Recognition of a bacterial DUF1611 domain-containing protein by a nanobody

The target, a bacterial DUF1611 domain-containing protein: MTPRLRVVDSITELRPGLDAGCLAVSGSHGGISSAQYAWAARPLLAVFNDAGVGKDRAGLAALPFLQGHGIAACTVGHHSARIGEARSTLDEGVISHCNERALALGAAPGQACAALIERLMGGAG

The starting nanobody (VHH): EVQLVESGGGLVQAGESLRLSCAASGSISDAFAVGWYRQPPGKQREGVAAIFRNGSLDYAESVKGRFAISKANAKNTVYLQMNSLRPEDTAVYYCKVLFEYGVYWGQGTQVTVSS

Predicted starting complex, target first:
């Protein structure tokens, strides 16, 4: 079963109940507010911008939050993709951080986001 | 809805070349990715090569330096040039076109490489 792809400039565009199990590629920062919107939609994977990581690693807060809720999450580096632009995340993004569930899906720091998404949508089941 | 038709498969000897073509019934210029997968006998389908819309290319390690993927957007066609073929390249080869809204597969073309 191939997951659906959602490419959304803001993670708030995910639709609870409708987007469950999707691959969500967003332009949103990886902060806690973004994590809560992703959690409500229950994607298979959520991709955020690390926003330069920020004070107290605030741009990565979504990763442990979503890990605790059984959702894979990773970020692209802020120098690799324009924040707020999901197409930039998808086409230009380089993975910078992953929670353990994302690692289990094959995500890895240094990997092109496009390559990760293509692989996750490329299998016969 | 886009339909994909592969062609160019067949039986060849080890060391020879083949060129696969995949004709799409509609535009592929907006596709996020276009590429080739293969399913060897008794094995799971595996990725072979991909072109992303940003122009970057990706190849399976086992085919690097021997296979080349290309596309002609004006012809809605994806190509796979397969050089220095080996018996382990024997497989059904599938074209894939991936849009943000959907994924499409061809029916496959058989490539058989004899020693």
């Amino acid at each position: 079963m191939t997951p659906r792809l959602r490419v959304v400039d803001s993670i708030t565009e995910l639709r609870p109940g409708l987007d469950a199990g999707c691959l969500a590629v967003s332009g949103s920062h990886g902060g806690i507010s973004s994590a809560q919107y992703a959690w409500a939609a229950r994607p298979l994977l959520a991709v955020f911008n690390d926003a330069g990581v920020g004070k107290d690693r605030a741009g990565l807060a979504a990763l442990p939050f979503l890990q605790g809720h059984g959702i894979a999450a990773c970020t692209v580096g802020h120098h690799s993709a324009r924040i707020g632009e999901a197409r930039s995340t998808l086409d230009e993004g380089v993975i910078s951080h992953c929670n353990e569930r994302a690692l289990a899906l094959g995500a890895a720091p240094g990997q092109a986001c496009a390559a990760l998404i293509e692989r996750l949508m490329g299998g016969a089941g | 809805e886009v339909q994909l038709v592969e062609s160019g498969g067949g039986l060849v000897q080890a060391g020879e070349s083949l060129r696969l073509s995949c004709a799409a019934s509609g535009s592929i210029s907006d596709a996020f990715a276009v590429g080739w997968y293969r399913q060897p006998p008794g094995k799971q389908r595996e990725g072979v090569a991909a072109i992303f819309r940003n122009g970057s290319l990706d190849y399976a390690e086992s085919v690097k330096g021997r296979f080349a993927i290309s596309k002609a957007n004006a012809k809605n066609t994806v190509y796979l040039q397969m050089n220095s073929l080996r018996p382990e390249d024997t497989a059904v080869y599938y074209c894939k076109v991936l849009f943000e809204y959907g994924v499409y597969w061809g029916q496959g073309t058989q490539v058989t490489v004899s020693s």

The site spans two helical stretches of the target, one bearing Arg87, Leu90 and Asp91, the other Ala114, Ala115, Ile117 and Glu118. Beside them lie the strand residues Leu5 and Val7 and loop residues including Ala112, Met121 and Gly122. The nanobody meets this surface with its three CDR loops and part of its framework. Residues are numbered sequentially along each chain, not by an antibody scheme.

All structures and binding effects here are computed rather than measured, and may be mistaken. Each trial makes a mutation in the working design, the best nanobody so far, and is judged against it.

Trial 1. The mutation p.Phe52Asn replaces a CDR2 ring that rests on the target's Ala114, Ala115 and Glu118. The result is a large predicted loss, and the variant cannot be placed reliably on the target. Alanines offer a flat, nonpolar surface, which a small polar amide probably covers poorly.

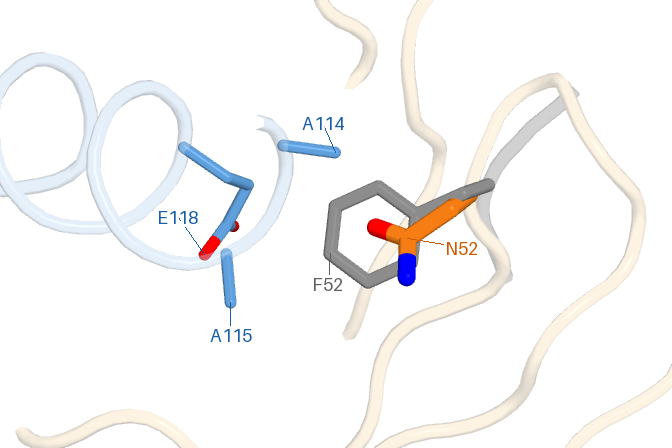
The binder's p.Phe52Asn, laid onto the earlier pose beside Ala114, Ala115 and Glu118, with the old side chain gray, the new one orange and target residues blue. These views use one predicted model apiece and draw its polar contacts as dashes; the text goes by what most predictions agree on, which may be fewer bonds.

Trial 2. In CDR1, p.Phe32Tyr adds a hydroxyl to a ring that lies against the target's Leu90, Ala114, Ile117 and Glu118. This is predicted to weaken binding greatly, leaving no trustworthy model of the complex. The ring occupies a mostly hydrophobic patch between the helices, where a hydroxyl may find neither room nor a hydrogen-bond partner.

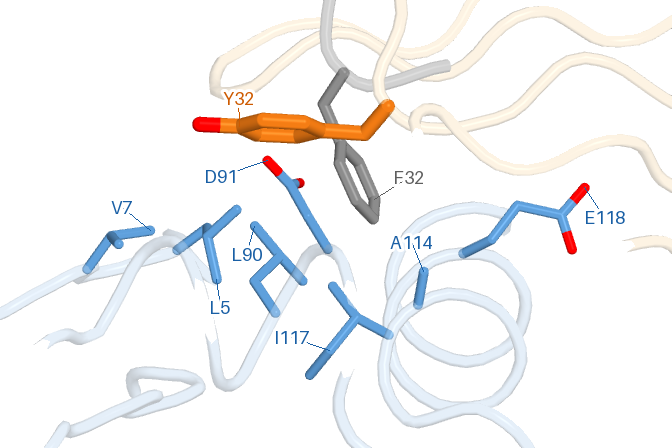
The mutation p.Phe32Tyr, with target residues including Leu90, Ala114, Ile117 and Glu118.

Trial 3. The mutation p.Phe32His puts an imidazole in place of the same ring, the one touching Leu90, Ala114, Ile117 and Glu118. The variant is a far poorer predicted binder, with an uncertain binding position. Histidine is flat too, but smaller and more polar, so shape alone seems not to satisfy this patch.

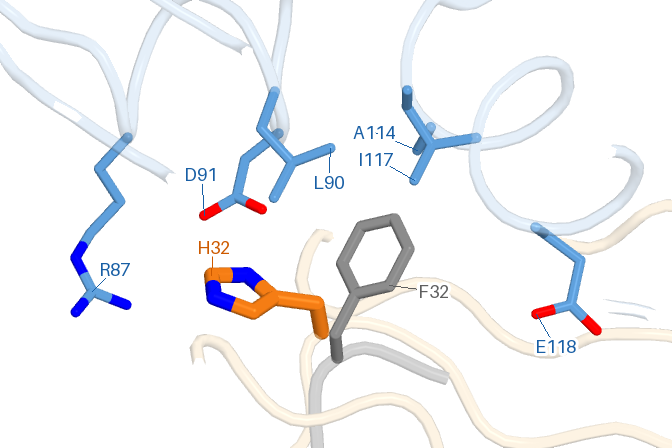
The mutation p.Phe32His, with target residues including Leu90, Asp91, Ala114 and Ile117.

Trial 4. The binder's Arg53, in CDR2, forms a salt bridge with the target's Asp91 and packs against both it and the like-charged Arg87; p.Arg53Thr makes it short and neutral. The mutation is predicted to be strongly deleterious, and no dependable pose emerges. Relief from repulsion by Arg87 apparently cannot make up for losing the salt bridge and the long side chain.

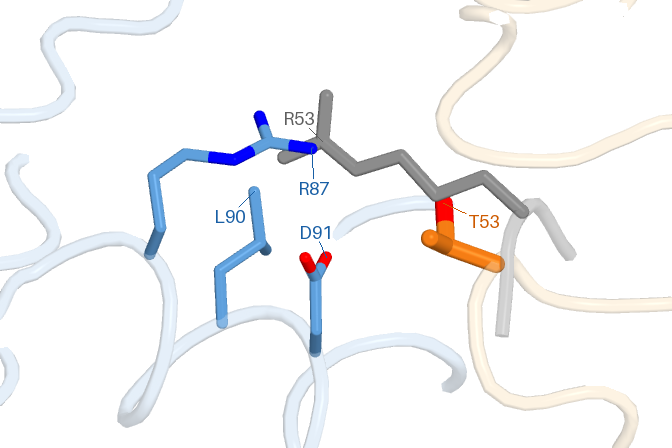
The mutation p.Arg53Thr, with the target's Arg87, Leu90 and Asp91.

Trial 5. In CDR3, p.Glu100Gln neutralizes a residue that touches the target's Val7 and forms a salt bridge with Arg87. A large predicted loss follows, and the model no longer settles on an interface. Glutamine keeps nearly the same shape, so the negative charge is probably what matters. It may also help the binder's Arg53 tolerate Arg87 nearby.

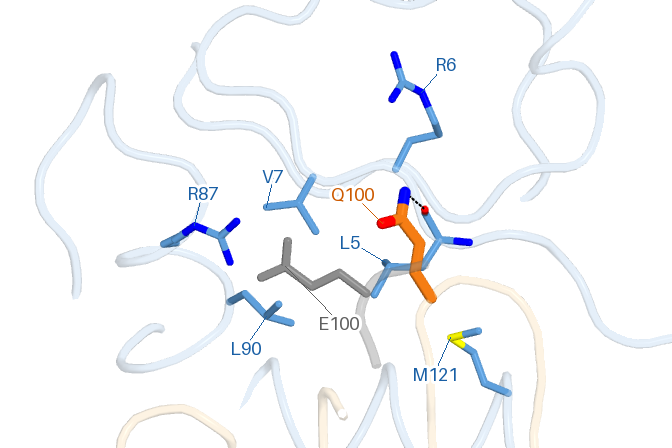
The mutation p.Glu100Gln, with target residues including Leu5, Val7 and Arg87.

Trial 6. With p.Arg53Ala, the side chain that pairs with Asp91 and lies against Arg87 is cut to a methyl group. Binding is predicted to weaken sharply, and the nanobody's placement becomes doubtful. Alanine has no branch to cause a clash, which suggests that the trouble here, as with threonine, is the absence of arginine's reach and charge.

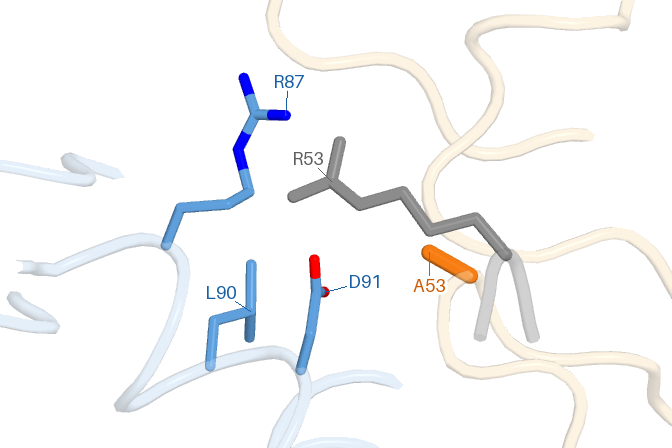
The mutation p.Arg53Ala, laid onto the earlier pose near the target's Arg87, Leu90 and Asp91.

Trial 7. The mutation p.Phe32Gly removes the side chain that contacts Leu90, Ala114, Ile117 and Glu118. This too is predicted to be highly deleterious, with no credible bound arrangement. Glycine would leave the hydrophobic patch uncovered and may also loosen CDR1.

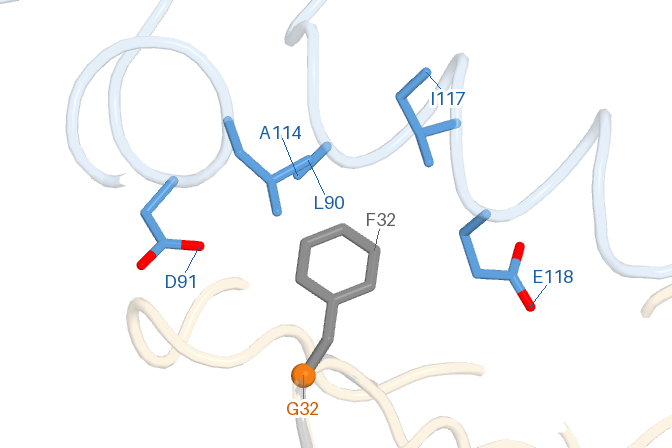
The mutation p.Phe32Gly, laid onto the earlier pose near target residues including Leu90, Ala114 and Ile117.

Trial 8. The binder's Ala50, in CDR2, has no consistent contact with the target, and p.Ala50Tyr gives it a large ring. The change is predicted to be about neutral and is not kept. Tyr50 reaches the target's Glu118. Elsewhere, the binder's Tyr37 meets Gly123, its Val103 meets Met121, and its Lys96 hydrogen-bonds to the Met121 backbone, while its Arg53 stops packing against Asp91. These shifts may offset one another; added contacts need not make a better design.

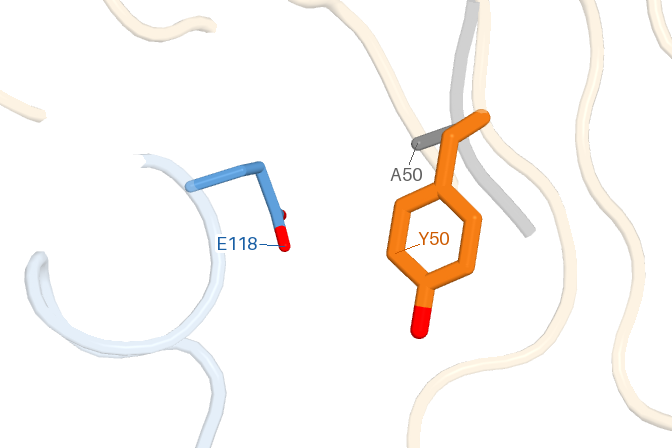
The mutation p.Ala50Tyr, with the target's Glu118.

Trial 9. The mutation p.Phe32Arg brings a flexible, charged chain to the place where phenylalanine meets Leu90, Ala114, Ile117 and Glu118. The variant is a much poorer predicted binder and lacks a reliable pose. Although the target's acidic Asp91 and Glu118 are close, burying a charge among nonpolar side chains probably costs more than any pairing could return.

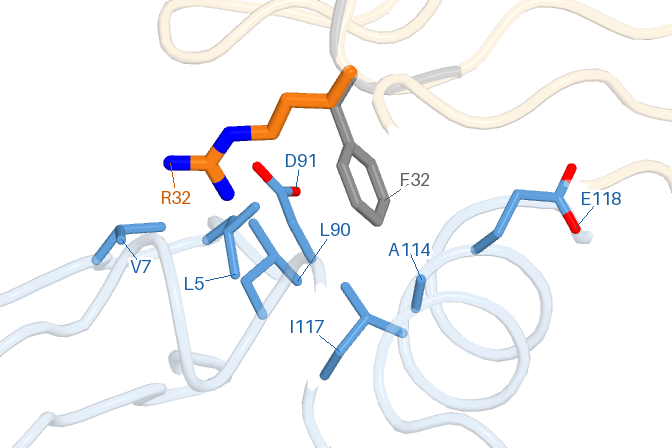
The mutation p.Phe32Arg, laid onto the earlier pose near target residues including Leu90, Asp91, Ile117 and Glu118.

Trial 10. In CDR1, p.Ala33Ser adds a hydroxyl to a residue that only grazes the target's Glu118. It is predicted to strengthen binding greatly, and the variant becomes the working design. Ser33 itself still makes only slight contact with Glu118. However, the binder's Tyr37 now packs on Glu118 and Gly123, and its Lys96 gains a hydrogen bond to the Met121 backbone. Serine may subtly adjust how the nanobody sits, but some of these contacts also appear in trial 8, so they do not fully explain the result.

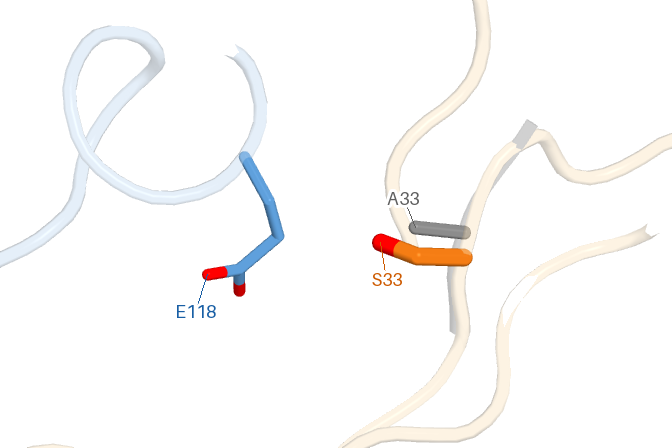
The mutation p.Ala33Ser, with the target's Glu118.

Trial 11. The mutation p.Arg53Ile exchanges the partner of Asp91, also in contact with Arg87, for a branched hydrocarbon. The predicted loss is large, and no convincing complex forms in the model. Hydrophobic bulk appears no substitute for a long cationic side chain on this charged part of the target.

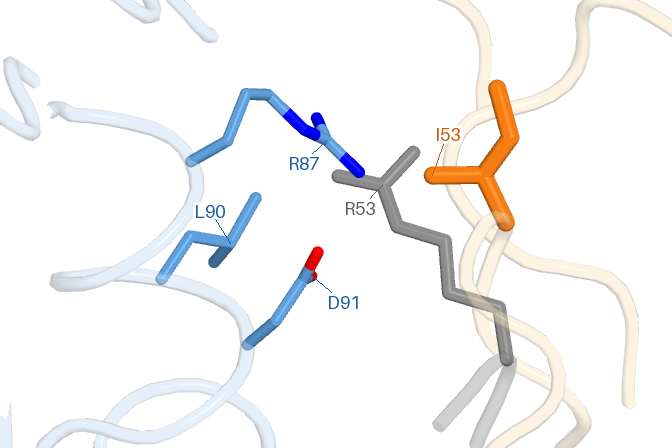
The mutation p.Arg53Ile, with the target's Arg87, Leu90 and Asp91.

Trial 12. With p.Phe52Ile, the ring on Ala114, Ala115 and Glu118 gives way to an aliphatic side chain. This is predicted to weaken binding severely, and the pose is again unresolved. Since isoleucine is nonpolar yet fares badly like asparagine, the helix surface probably calls for the breadth and flatness of a ring.

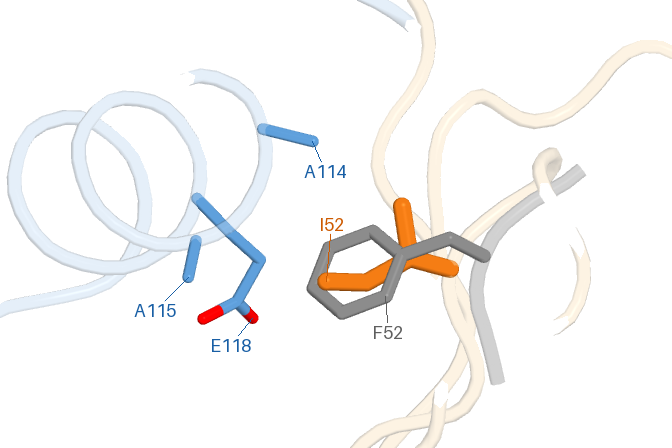
The mutation p.Phe52Ile, with the target's Ala114, Ala115 and Glu118.

Trial 13. The binder's Asp58, in CDR2, just brushes the target's Ala115, and p.Asp58Tyr makes it aromatic and uncharged. The mutation is predicted to be strongly deleterious, with no well-defined binding position. So faint a contact does not explain this. Tyrosine might crowd the interface, or aspartate might support the shape of the loop.

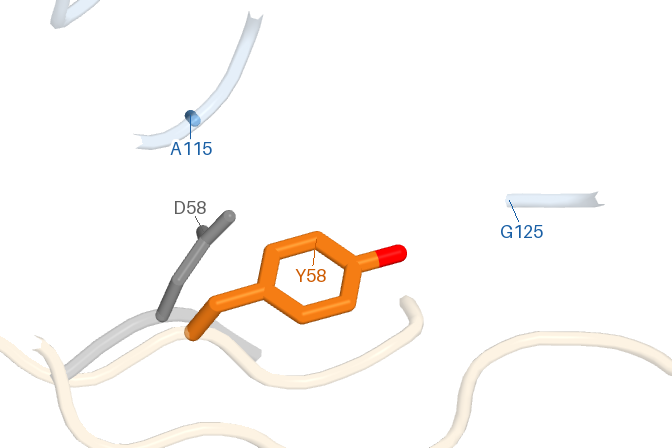
The mutation p.Asp58Tyr, with the target's Ala115 and Gly125.

Trial 14. The mutation p.Glu100Phe replaces a glutamate that, in the current working design, packs on the target's Leu5. The variant is a far poorer predicted binder and cannot be positioned with confidence. A ring might seem suited to Leu5 and Val7, but it removes the negative charge that pairs with Arg87 in the starting design. That pairing is not evident in the current model, so charge is a tentative explanation, though it agrees with trial 5.

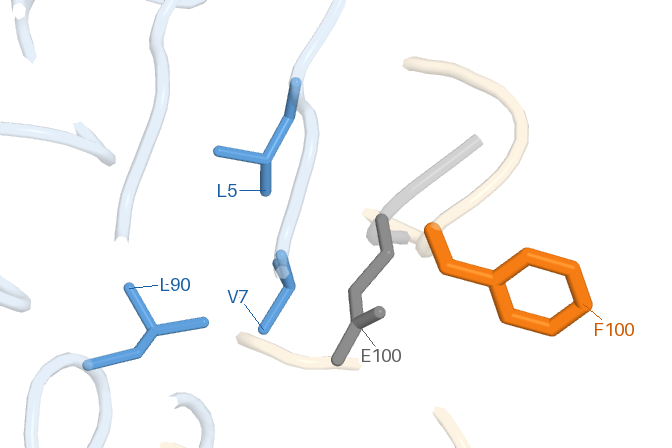
The mutation p.Glu100Phe, laid onto the earlier pose near the target's Leu5, Val7 and Leu90.

Trial 15. In CDR3, p.Leu98Val shortens a side chain that lies against the target's Glu118 and Met121. The outcome is a predicted gain, and the mutation joins Ser33 in the working design. Val98 keeps the contact with Met121 and gives up Glu118, while the binder's Val103 now also touches Met121. The smaller residue may let CDR3 close around the methionine while leaving more room for the glutamate.

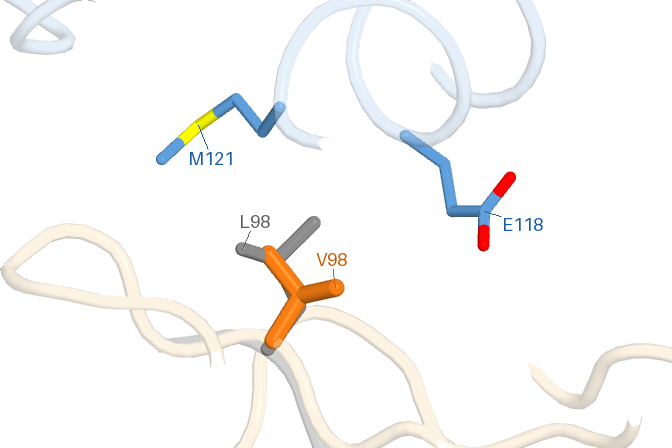
The mutation p.Leu98Val, with the target's Glu118 and Met121.

Trial 16. The mutation p.Ser33Gly removes the small side chain at the edge of the target's Glu118. It is predicted to weaken binding, so serine stays. Gly33 has no lasting contact with the target, and the binder's neighboring Phe32 picks up Leu5 and Met121. This suggests that CDR1 shifts, and that serine helps hold it in a more favorable position than glycine does.

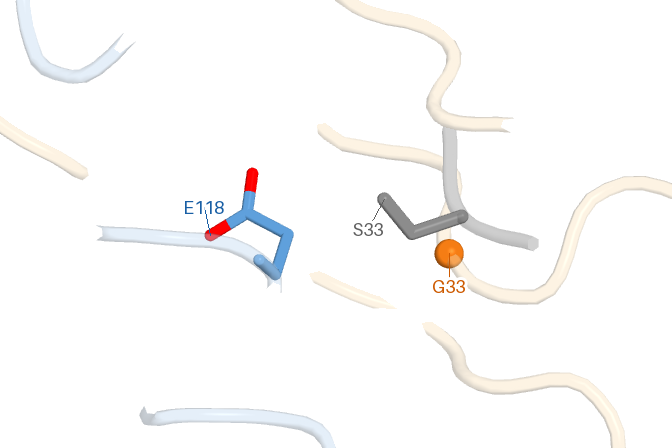
The mutation p.Ser33Gly, with the target's Glu118.

Trial 17. The binder's Ser56, in CDR2, makes no regular contact with the target, and p.Ser56Arg gives it length and positive charge. The variant is a better predicted binder and becomes the working design, carrying Ser33 and Val98 with it. Arg56 packs on the target's Ala112. No salt bridge appears, so the benefit may come from a long side chain extending the rim of the interface.

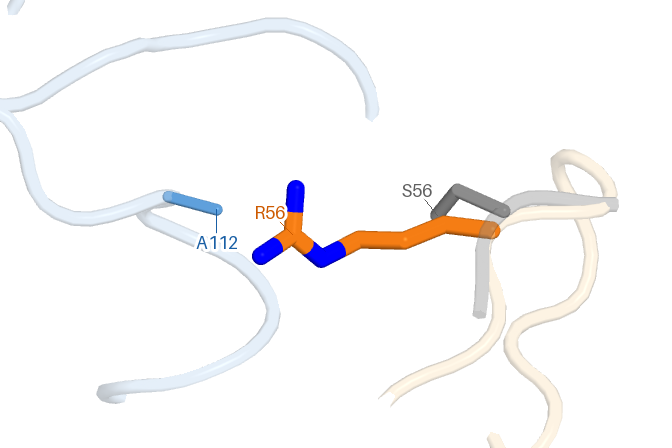
The mutation p.Ser56Arg, with the target's Ala112.

Trial 18. The mutation p.Phe32Tyr returns in this new background, where the ring still rests on Leu90, Ala114, Ile117 and Glu118. Once more the predicted loss is large and the pose unreliable. The changes elsewhere do not appear to make this patch any more tolerant of a hydroxyl.

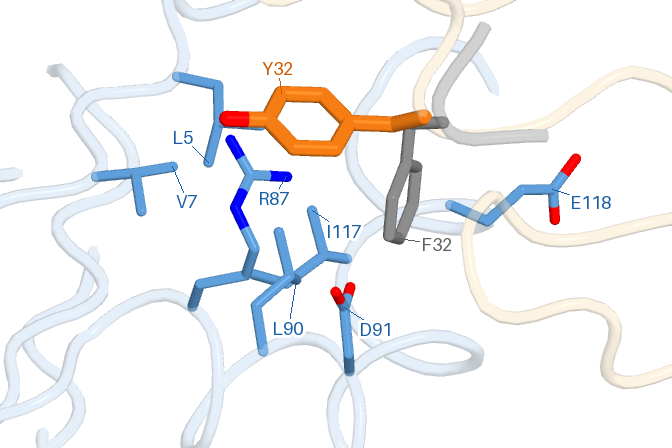
The mutation p.Phe32Tyr, with target residues including Leu90, Ile117 and Glu118.

Trial 19. The mutation p.Glu100His replaces a glutamate that now packs on the target's Leu5 and Val7 and forms a salt bridge with Arg87. It is predicted to be strongly deleterious. His100 touches Leu5 and makes a backbone-to-backbone hydrogen bond with it, but the salt bridge and the Val7 contact are gone. The binder's Arg53 also stops packing on Asp91, and its Arg56 leaves Ala112. As with glutamine and phenylalanine, the missing negative charge is the likeliest cause.

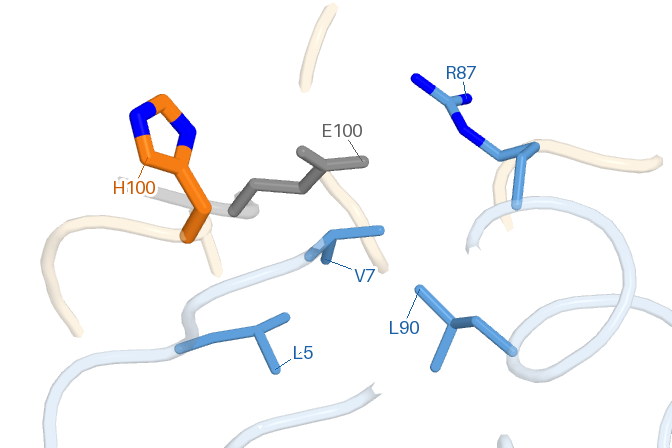
The mutation p.Glu100His, with the target's Leu5, Val7, Arg87 and Leu90.

The best design overall is that of trial 17, combining p.Ala33Ser, p.Ser56Arg and p.Leu98Val. It is a far better predicted binder than the starting nanobody, and its interface is modelled with confidence.

Its sequence: EVQLVESGGGLVQAGESLRLSCAASGSISDAFSVGWYRQPPGKQREGVAAIFRNGRLDYAESVKGRFAISKANAKNTVYLQMNSLRPEDTAVYYCKVVFEYGVYWGQGTQVTVSS

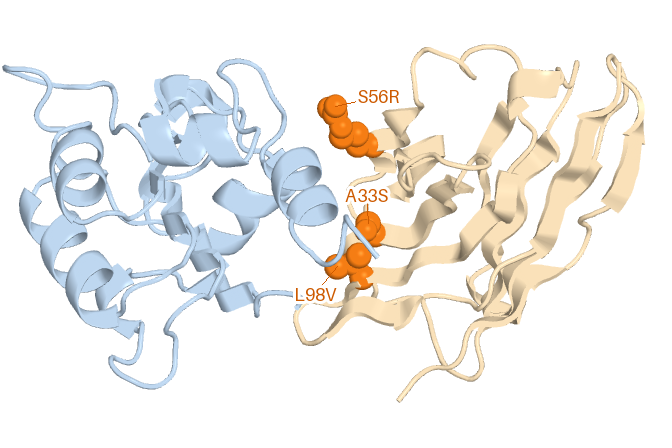
The whole final complex, with the target pale blue, the binder pale orange and the side chains that differ from the start as orange spheres.

For this target, the predictions favor a binder with phenylalanine at position 32, on the patch around Leu90, Ala114 and Ile117, and at position 52, over Ala114 and Ala115. They also favor complementary charges beside these rings: the binder's Arg53 for the target's Asp91, and its Glu100 for Arg87. Every replacement tried at these positions brings a large predicted loss, even the conservative tyrosine at 32 and glutamine at 100.

In the final model, the target's Glu118 is held by a salt bridge from the binder's Lys96 and a hydrogen bond from its Tyr37. The binder's Asn54, Lys96 and Trp105 add hydrogen bonds to the target backbone at Asp91, at Glu118 and Met121, and at Gly122, respectively. These binder positions are not varied, so their importance is inferred from contacts alone.

The predicted gains lie around this core: a small polar serine at 33, a compact hydrophobic valine at 98 against Met121, and a long arginine at 56 reaching Ala112. Tyrosine at 50 offers no clear predicted advantage. The predictions argue against glycine at 33, tyrosine in place of Asp58, and any mutation that gives up either phenylalanine ring or the charge at 53 or 100.